Interviewer: The target is the endospore appendages core domain-containing protein from Paenibacillus, possibly just one domain of it.

Target sequence: MLASGRIFQRCGEAARIYYEAPDAPASAIVRIDNDTRCTMVVRIEQQRGRELGGTVEQGQQVSFAAPSLIRVKIECPGSSGICKGFYRIQLLR

Starting nanobody, numbered sequentially along the chain: QVQLQESGGGLVQAGGSLRLSCAASGSTSSIILMGWYRQAPGKQREFVAISKKEKLDYAGSVKGRFTISRDNAKNTVYLQMNSLEPEDTAVYYCNVFVMIDGYWGQGTQVTVSA

Modelled complex:
């Protein structure tokens, strides 16, 4: 099972939700690609456990393993510019 | 395990200054990001400043007035807040990522009176 889409928001904008688990949390691999100069801060909310995440810099692709994924949020610190990229969520079975 | 201890908040008049500190202790060898966020009553928590290895970023509303800095030997991040305005009133939170694990402080209140 795969959910994917474009990341598109302004740098400095509040964190935006790109995925919410429809029912129960799922074990997943979250991949984030950053195609812009703003740093992306990825925040992965879990039903059980600590918020996971980190930074994705310009031109990087980073994957996060999330045992009980509820939500993927992305914010792009900065004062101006466009934050673009791609997210891919592979649900594990 | 990482514990965060925030300090430096308080009450100050407009135009004044405060310096916030956040010390990280425990398993801190792989800190990739330390930063400050704030939440005013009735608002969402918002980005203020982040420090990572080679880059500092600031929210537009604080740029030029606030300065983030790190003391890597002490695993401590600071926020120097100058020219404070009533709109800066909020609970300020320290946020740290150690590898992929995120940690938040308990928050410290900053109140700026007119």
């Amino acid at each position: 099972m795969l959910a994917s889409g474009r990341i598109f928001q302004r740098c400095g904008e509040a964190a935006r939700i790109y995925y919410e688990a429809p029912d129960a949390p799922a074990s997943a691999i979250v991949r984030i690609d950053n195609d812009t100069r703003c740093t992306m801060v990825v925040r992965i909310e879990q039903q059980r456990g600590r918020e996971l995440g980190g930074t994705v810099e310009q031109g990087q692709q980073v994957s996060f393993a999330a045992p009980s994924l509820i939500r993927v949020k992305i914010e792009c610190p900065g004062s101006s510019g466009i934050c673009k990229g791609f997210y891919r969520i592979q649900l594990l079975r | 395990q990482v514990q965060l201890q925030e300090s430096g908040g308080g009450l100050v008049q407009a135009g004044g200054s405060l310096r916030l500190s956040c010390a990280a202790s425990g398993s801190t060898s792989s800190i990739i990001l330390m930063g400050w966020y704030r939440q005013a009553p009735g608002k969402q928590r918002e980005f203020v400043a982040i420090s990572k290895k080679e880059k500092l970023d600031y929210a537009g509303s604080v740029k030029g007035r606030f300065t983030i800095s790190r003391d890597n030997a002490k695993n401590t991040v600071y926020l120097q807040m100058n020219s404070l305005e009533p709109e800066d009133t909020a609970v300020y939170y320290c946020n740290v990522f150690v590898m992929i694990d995120g940690y938040w402080g308990q928050g410290t209140q900053v109140t700026v009176s007119a």

Designer: Every structure and binding outcome here comes from computation, not measurement.

Interviewer: Tell me if N95Q/I100W compromises predicted binding.

Designer: Yes, it's predicted to. In the starting CDR3, Asn95 hydrogen-bonds to the target's Arg43, while Ile100 rests against the target's Leu52 and Phe64 and pairs its backbone with Gly53. With both side chains enlarged, the model finds no reliable pose, so I can't describe new contacts or single out either mutation. The starting design remains the running best.

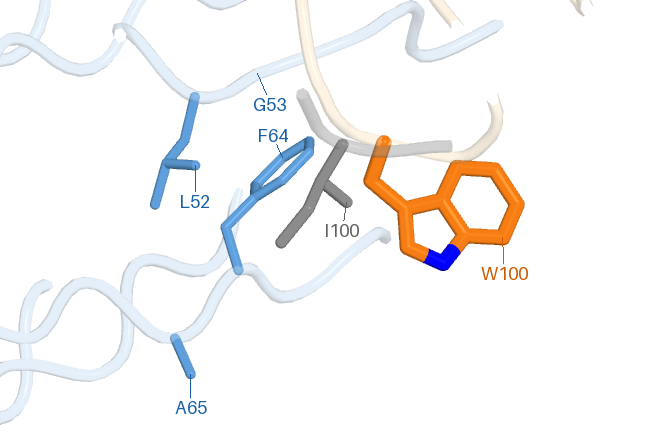
I100W overlaid on the earlier design's pose near Leu52, Gly53, Phe64 and Ala65, with the old side chain gray, the new one orange and target residues blue. Each close-up shows one of several predicted models, with close polar atoms joined by dashes; the text goes by what most predictions agree on, which may be fewer bonds.

Interviewer: Suppose someone swapped in Y103L. Would that be an upgrade for predicted binding?

Designer: No, a downgrade. Tyr103 in CDR3 lies against the target's Arg50, and leucine does too. An aromatic ring offers arginine a broad, electron-rich face, which a branched aliphatic side chain probably can't replace.

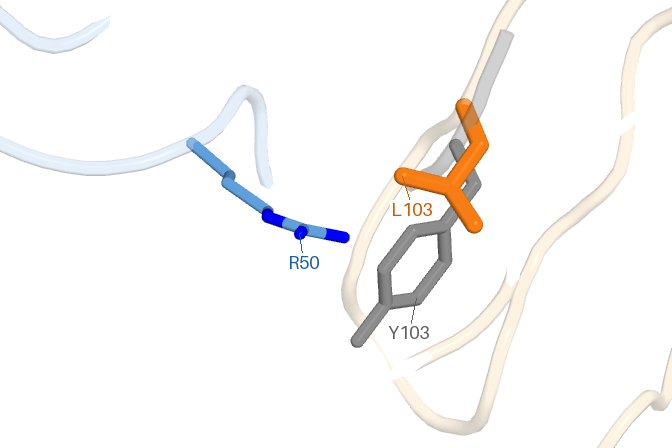
Y103L beside the target's Arg50.

Interviewer: Is I32L a neutral change as far as predicted binding goes?

Designer: Yes, about neutral. Ile32 in CDR1 only grazes the target's Gly54 and Thr55, and leucine makes no consistent contact. There seems little to lose here, and the running best stays.

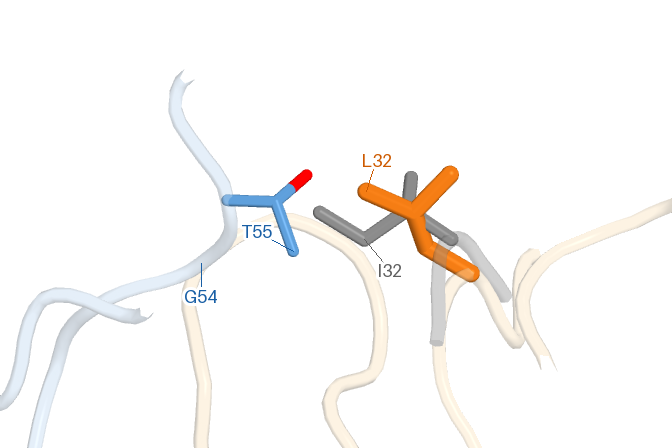
I32L near the target's Gly54 and Thr55.

Interviewer: Does D57I render the binder less effective in the predictions?

Designer: No, more effective, and it becomes the running best. Asp57 in CDR2 sits against the target's Pro77, and isoleucine keeps that contact. Proline's ring is nonpolar and offers a carboxylate no partner, so a hydrophobic neighbor is probably the better match.

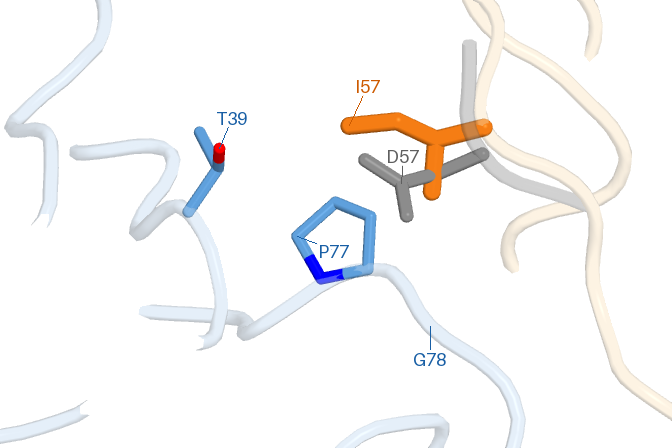
D57I with the target's Thr39, Pro77 and Gly78.

Interviewer: With Ile57 in place, does F97R weaken or strengthen the predicted association?

Designer: It weakens it greatly. Phe97 in CDR3 covers the target's Arg43 and Gly53, while the arginine variant has no trustworthy pose. I'd infer that a flat ring suits the exposed strand at that glycine, and that a positive charge beside Arg43 is unwelcome.

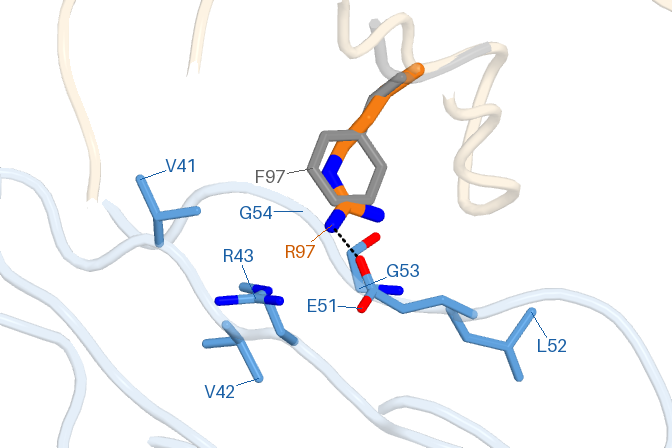
F97R with the target's Val41 to Arg43 and Glu51 to Gly54.

Interviewer: Tell me if M99R/G102Y compromises modelled binding.

Designer: Yes, severely. Both sit in CDR3. Met99 only brushes the target's Gly53, and arginine finds no lasting contact. Gly102 pairs its backbone with the target's Glu51. Tyrosine keeps that bond, spreads over Val41, Arg43, Glu51, Leu52 and Gly53, and hydrogen-bonds to the backbone at Val42 and Gly54.

Meanwhile, the binder's Phe97 loses the target's Arg43, and the binder's Ile100 loses Phe64. The new ring may be displacing its neighbors, though this pair can't separate the effects of its mutations.

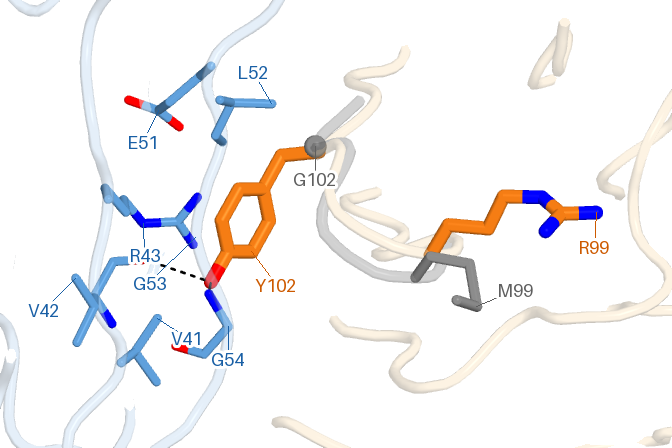
M99R/G102Y with the target's Val41 to Arg43 and Glu51 to Gly54.

Interviewer: Suppose someone swapped in Y103P. Would predicted binding get an upgrade?

Designer: No, a steep downgrade. The tyrosine that lay against the target's Arg50 is gone, and no dependable pose emerges. Besides removing the aromatic face, proline restricts the backbone, which might disturb the pairing of the binder's adjacent Gly102 with the target's Glu51.

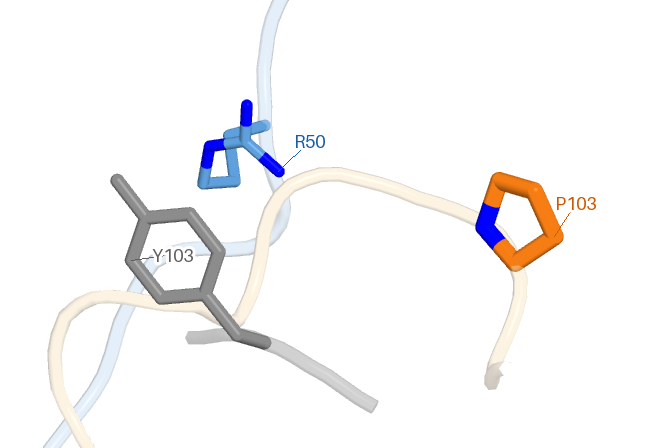
Y103P overlaid on the earlier design's pose beside the target's Arg50.

Interviewer: Is G102H neutral for predicted binding?

Designer: No, it's highly detrimental. Histidine touches and hydrogen-bonds to the target's Arg43 and Glu51, and the binder's Asp101 gains a salt bridge to Arg50. But glycine's backbone pairing with Glu51 disappears, and the binder's Ile100 leaves the target's Phe64. A ring here seems to push the loop out of its fit, and the added polar contacts don't compensate.

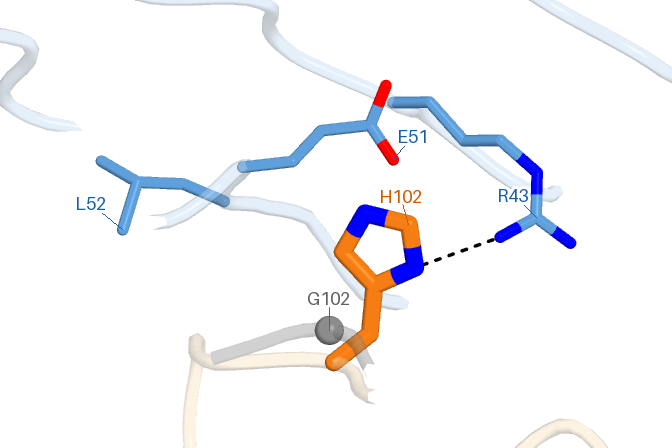
G102H with the target's Arg43, Glu51 and Leu52.

Interviewer: Does I100F make the binder less effective, going by the predictions?

Designer: No, about equally effective, so we keep isoleucine. Phenylalanine preserves the backbone bond to the target's Gly53 and the contact with Phe64, while giving up Leu52. This nonpolar patch apparently accepts either shape.

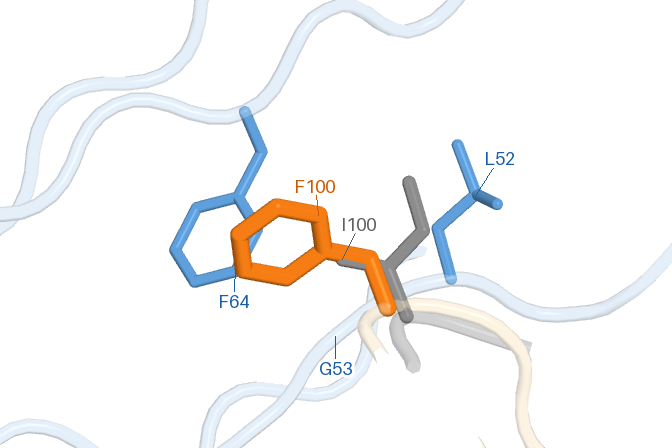
I100F with the target's Leu52, Gly53 and Phe64.

Interviewer: Does A59Q weaken or strengthen the computed association?

Designer: It does neither, and isn't kept. At this CDR2 position, alanine and glutamine both just skim the target's Gly78. The binder's Gln1 loses a hydrogen bond to the target's Arg50, at no evident cost.

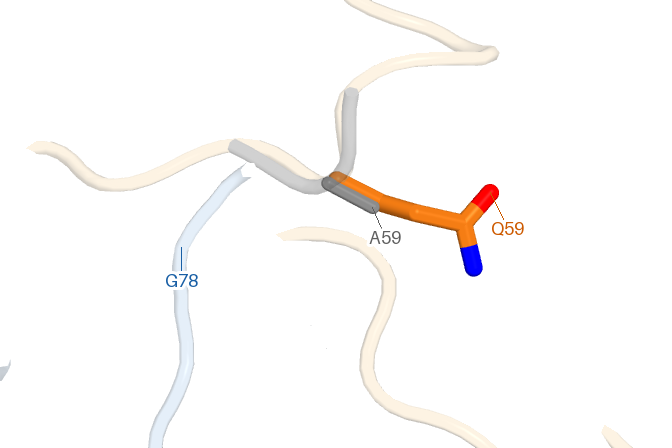
A59Q near the target's Gly78.

Interviewer: Tell me if N95Q alone compromises predicted binding.

Designer: Yes, it does. Glutamine still hydrogen-bonds to the target's Arg43, but the binder's Phe97 no longer lies against that arginine. The extra methylene may shift how Arg43 is held, so length seems to matter as well as the amide. This could account for part of the N95Q/I100W result, though it doesn't tell us what tryptophan does alone.

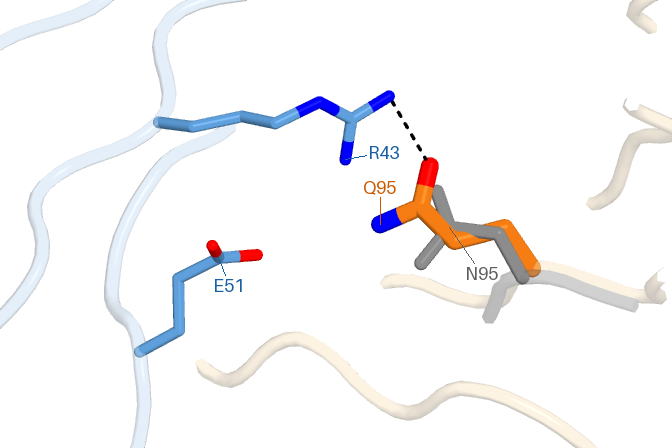
N95Q with the target's Arg43 and Glu51.

Interviewer: Suppose someone swapped in D101L. An upgrade for predicted binding?

Designer: No, more of a wash. Asp101 in CDR3 rests against the target's Arg50, whereas leucine makes only glancing contact with Arg50, Glu51 and Leu52. Aspartate stays, but its charge doesn't appear essential, even beside an arginine.

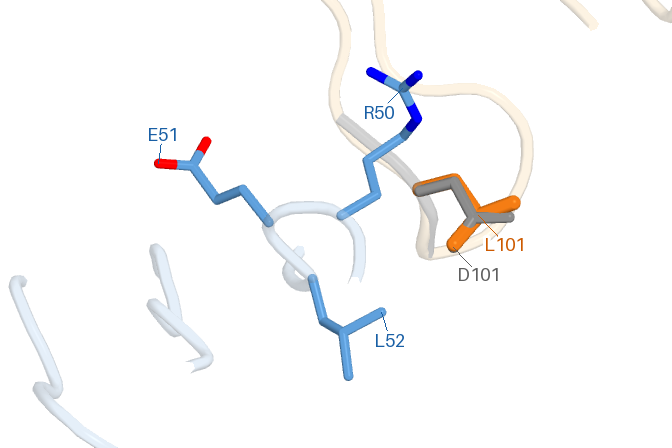
D101L with the target's Arg50, Glu51 and Leu52.

Interviewer: Is F97L a neutral change in the binding predictions?

Designer: No, it's detrimental. Phenylalanine reaches the target's Arg43 and Gly53, while leucine covers Gly53 and Gly54 and misses the arginine. The binder's Ile100 also loses the target's Phe64. Taken with F97R, this suggests the site wants a broad aromatic ring, and that hydrophobicity alone is insufficient.

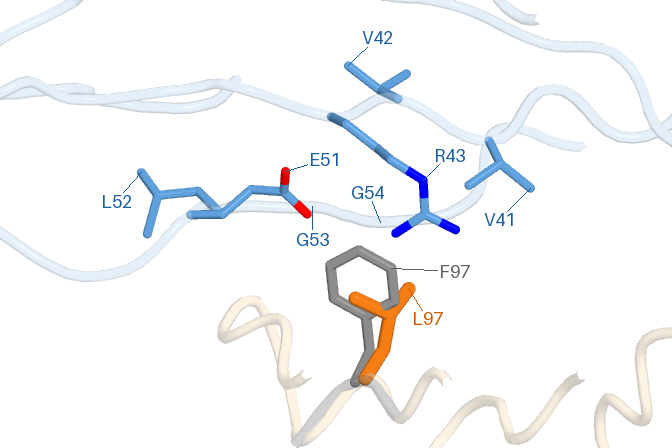
F97L with the target's Val41 to Arg43 and Glu51 to Gly54.

Interviewer: Does Y103E render the binder less effective in the model?

Designer: Yes, less effective. Glutamate stays against the target's Arg50 and even forms a salt bridge with it, while the binder's Gln1 loses its hydrogen bond there. Leucine, proline and glutamate all fall short of tyrosine, so the ring is probably worth more than a charge pair, which has to compete with water.

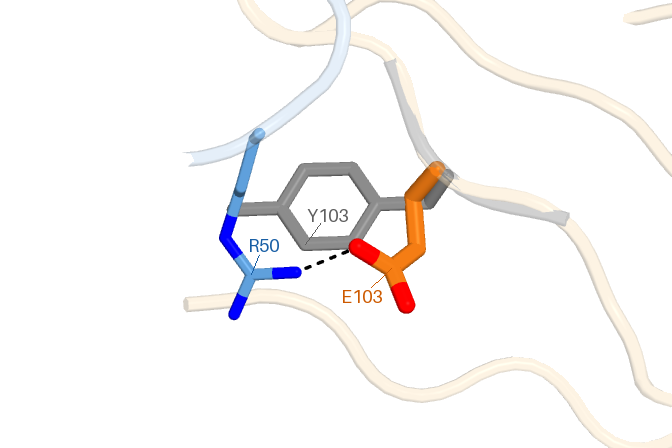
Y103E beside the target's Arg50.

Interviewer: Does G102F weaken or strengthen the predicted association?

Designer: It weakens it. Phenylalanine retains glycine's backbone bond to the target's Glu51 and lies across Val41, Arg43, Glu51, Leu52 and Gly53. The binder's Phe47 also picks up the target's Gly78. However, Phe97 loses the target's Arg43, and Ile100 loses both Leu52 and Phe64. As with tyrosine and histidine, the ring seems to make its contacts at the expense of the rest of CDR3.

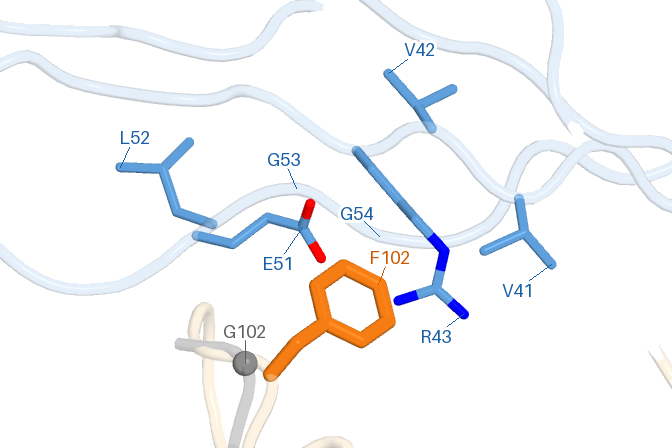
G102F with the target's Val41 to Arg43 and Glu51 to Gly54.

Interviewer: Tell me if K52P compromises predicted binding.

Designer: It doesn't; it strengthens it, giving a new running best. Lys52 in CDR2 lies against the target's Thr55 and forms a salt bridge with Glu57. Proline has only slight contact with either, while the binder's Phe97 gains the target's Leu52. The contacts don't really explain the gain. Proline may steady the loop in a useful shape, but that's conjecture.

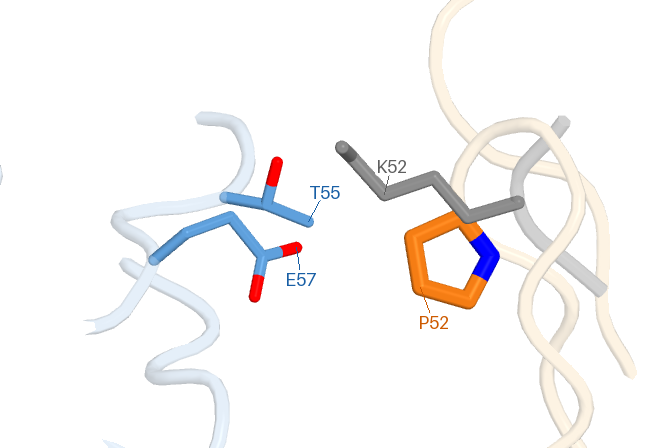
K52P with the target's Thr55 and Glu57.

Interviewer: Suppose someone added L33A/G102S to the design carrying Ile57 and Pro52. Would that upgrade predicted binding?

Designer: Yes, an upgrade, and both mutations are kept. Leu33 in CDR1 presses against the target's Thr55, which alanine hardly reaches. Ser102 preserves glycine's backbone pairing with the target's Glu51, nestles against that residue, and adds hydrogen bonds to it and Arg43. Serine may be small enough to bond there without the disruption the rings bring.

Elsewhere, the binder's Phe47, Pro52 and Ile57 gain contact with the target's Glu75, Thr55 and Thr39, respectively. The binder's Tyr37 stops leaning on Glu75, and Phe97 loses Arg43 and Leu52, so its contact with Arg43 is evidently dispensable in this setting. Neither mutation appears alone, so the credit belongs to the pair.

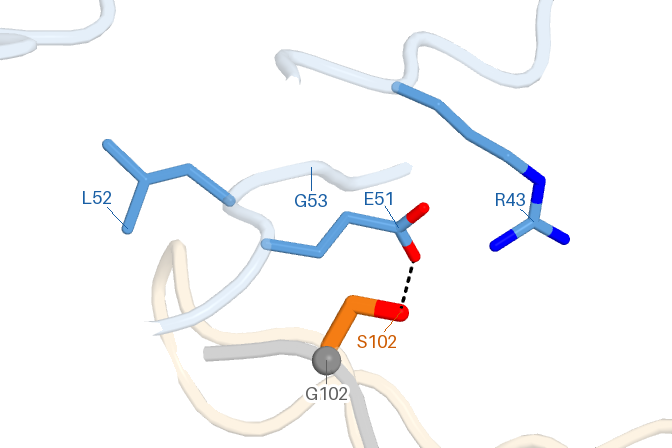
G102S with the target's Arg43, Glu51, Leu52 and Gly53.

Interviewer: Which design comes out best overall?

Designer: The one carrying L33A/K52P/D57I/G102S. Its predicted binding is far better than the starting design's, and its interface is modelled with confidence.

Final sequence: QVQLQESGGGLVQAGGSLRLSCAASGSTSSIIAMGWYRQAPGKQREFVAISPKEKLIYAGSVKGRFTISRDNAKNTVYLQMNSLEPEDTAVYYCNVFVMIDSYWGQGTQVTVSA

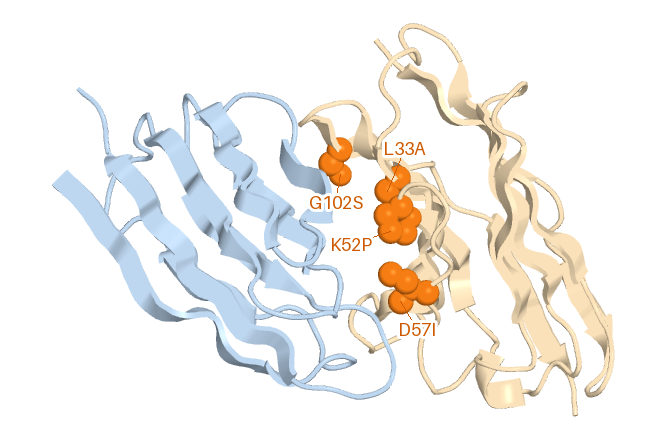
The whole final complex, with the target pale blue, the binder pale orange and side chains that differ from the start as orange spheres.

Interviewer: What does this target want from a binder?

Designer: The predictions favor a CDR3 that pairs with the target's backbone, binder position 100 with Gly53 and position 102 with Glu51. Around that pairing, they favor phenylalanine at 97 over the target's Val41, Gly53 and Gly54, a hydrophobic isoleucine or phenylalanine at 100 against Phe64, and tyrosine at 103 against Arg50. Position 102 should stay small: glycine, or serine as seen together with Ala33.

The target's Arg43 is a hub, hydrogen-bonded by the binder's Asn95, Ser102 and framework Tyr37, and flanked by framework Trp104. The target's Pro77 suits nonpolar company from the binder's Phe47, Ile50 and Ile57. Also in CDR2, proline is favored over lysine at 52, while Lys55 bonds to the target's Thr39 and Glu57. Binder positions 32, 59 and 101 tolerate the substitutions tried.

The predictions argue against bulky rings at 102, lengthening Asn95, and giving up the aromatic side chains at 97 or 103. Extra contacts or a new salt bridge are no guarantee of better predicted binding, particularly when the rest of CDR3 loses its fit.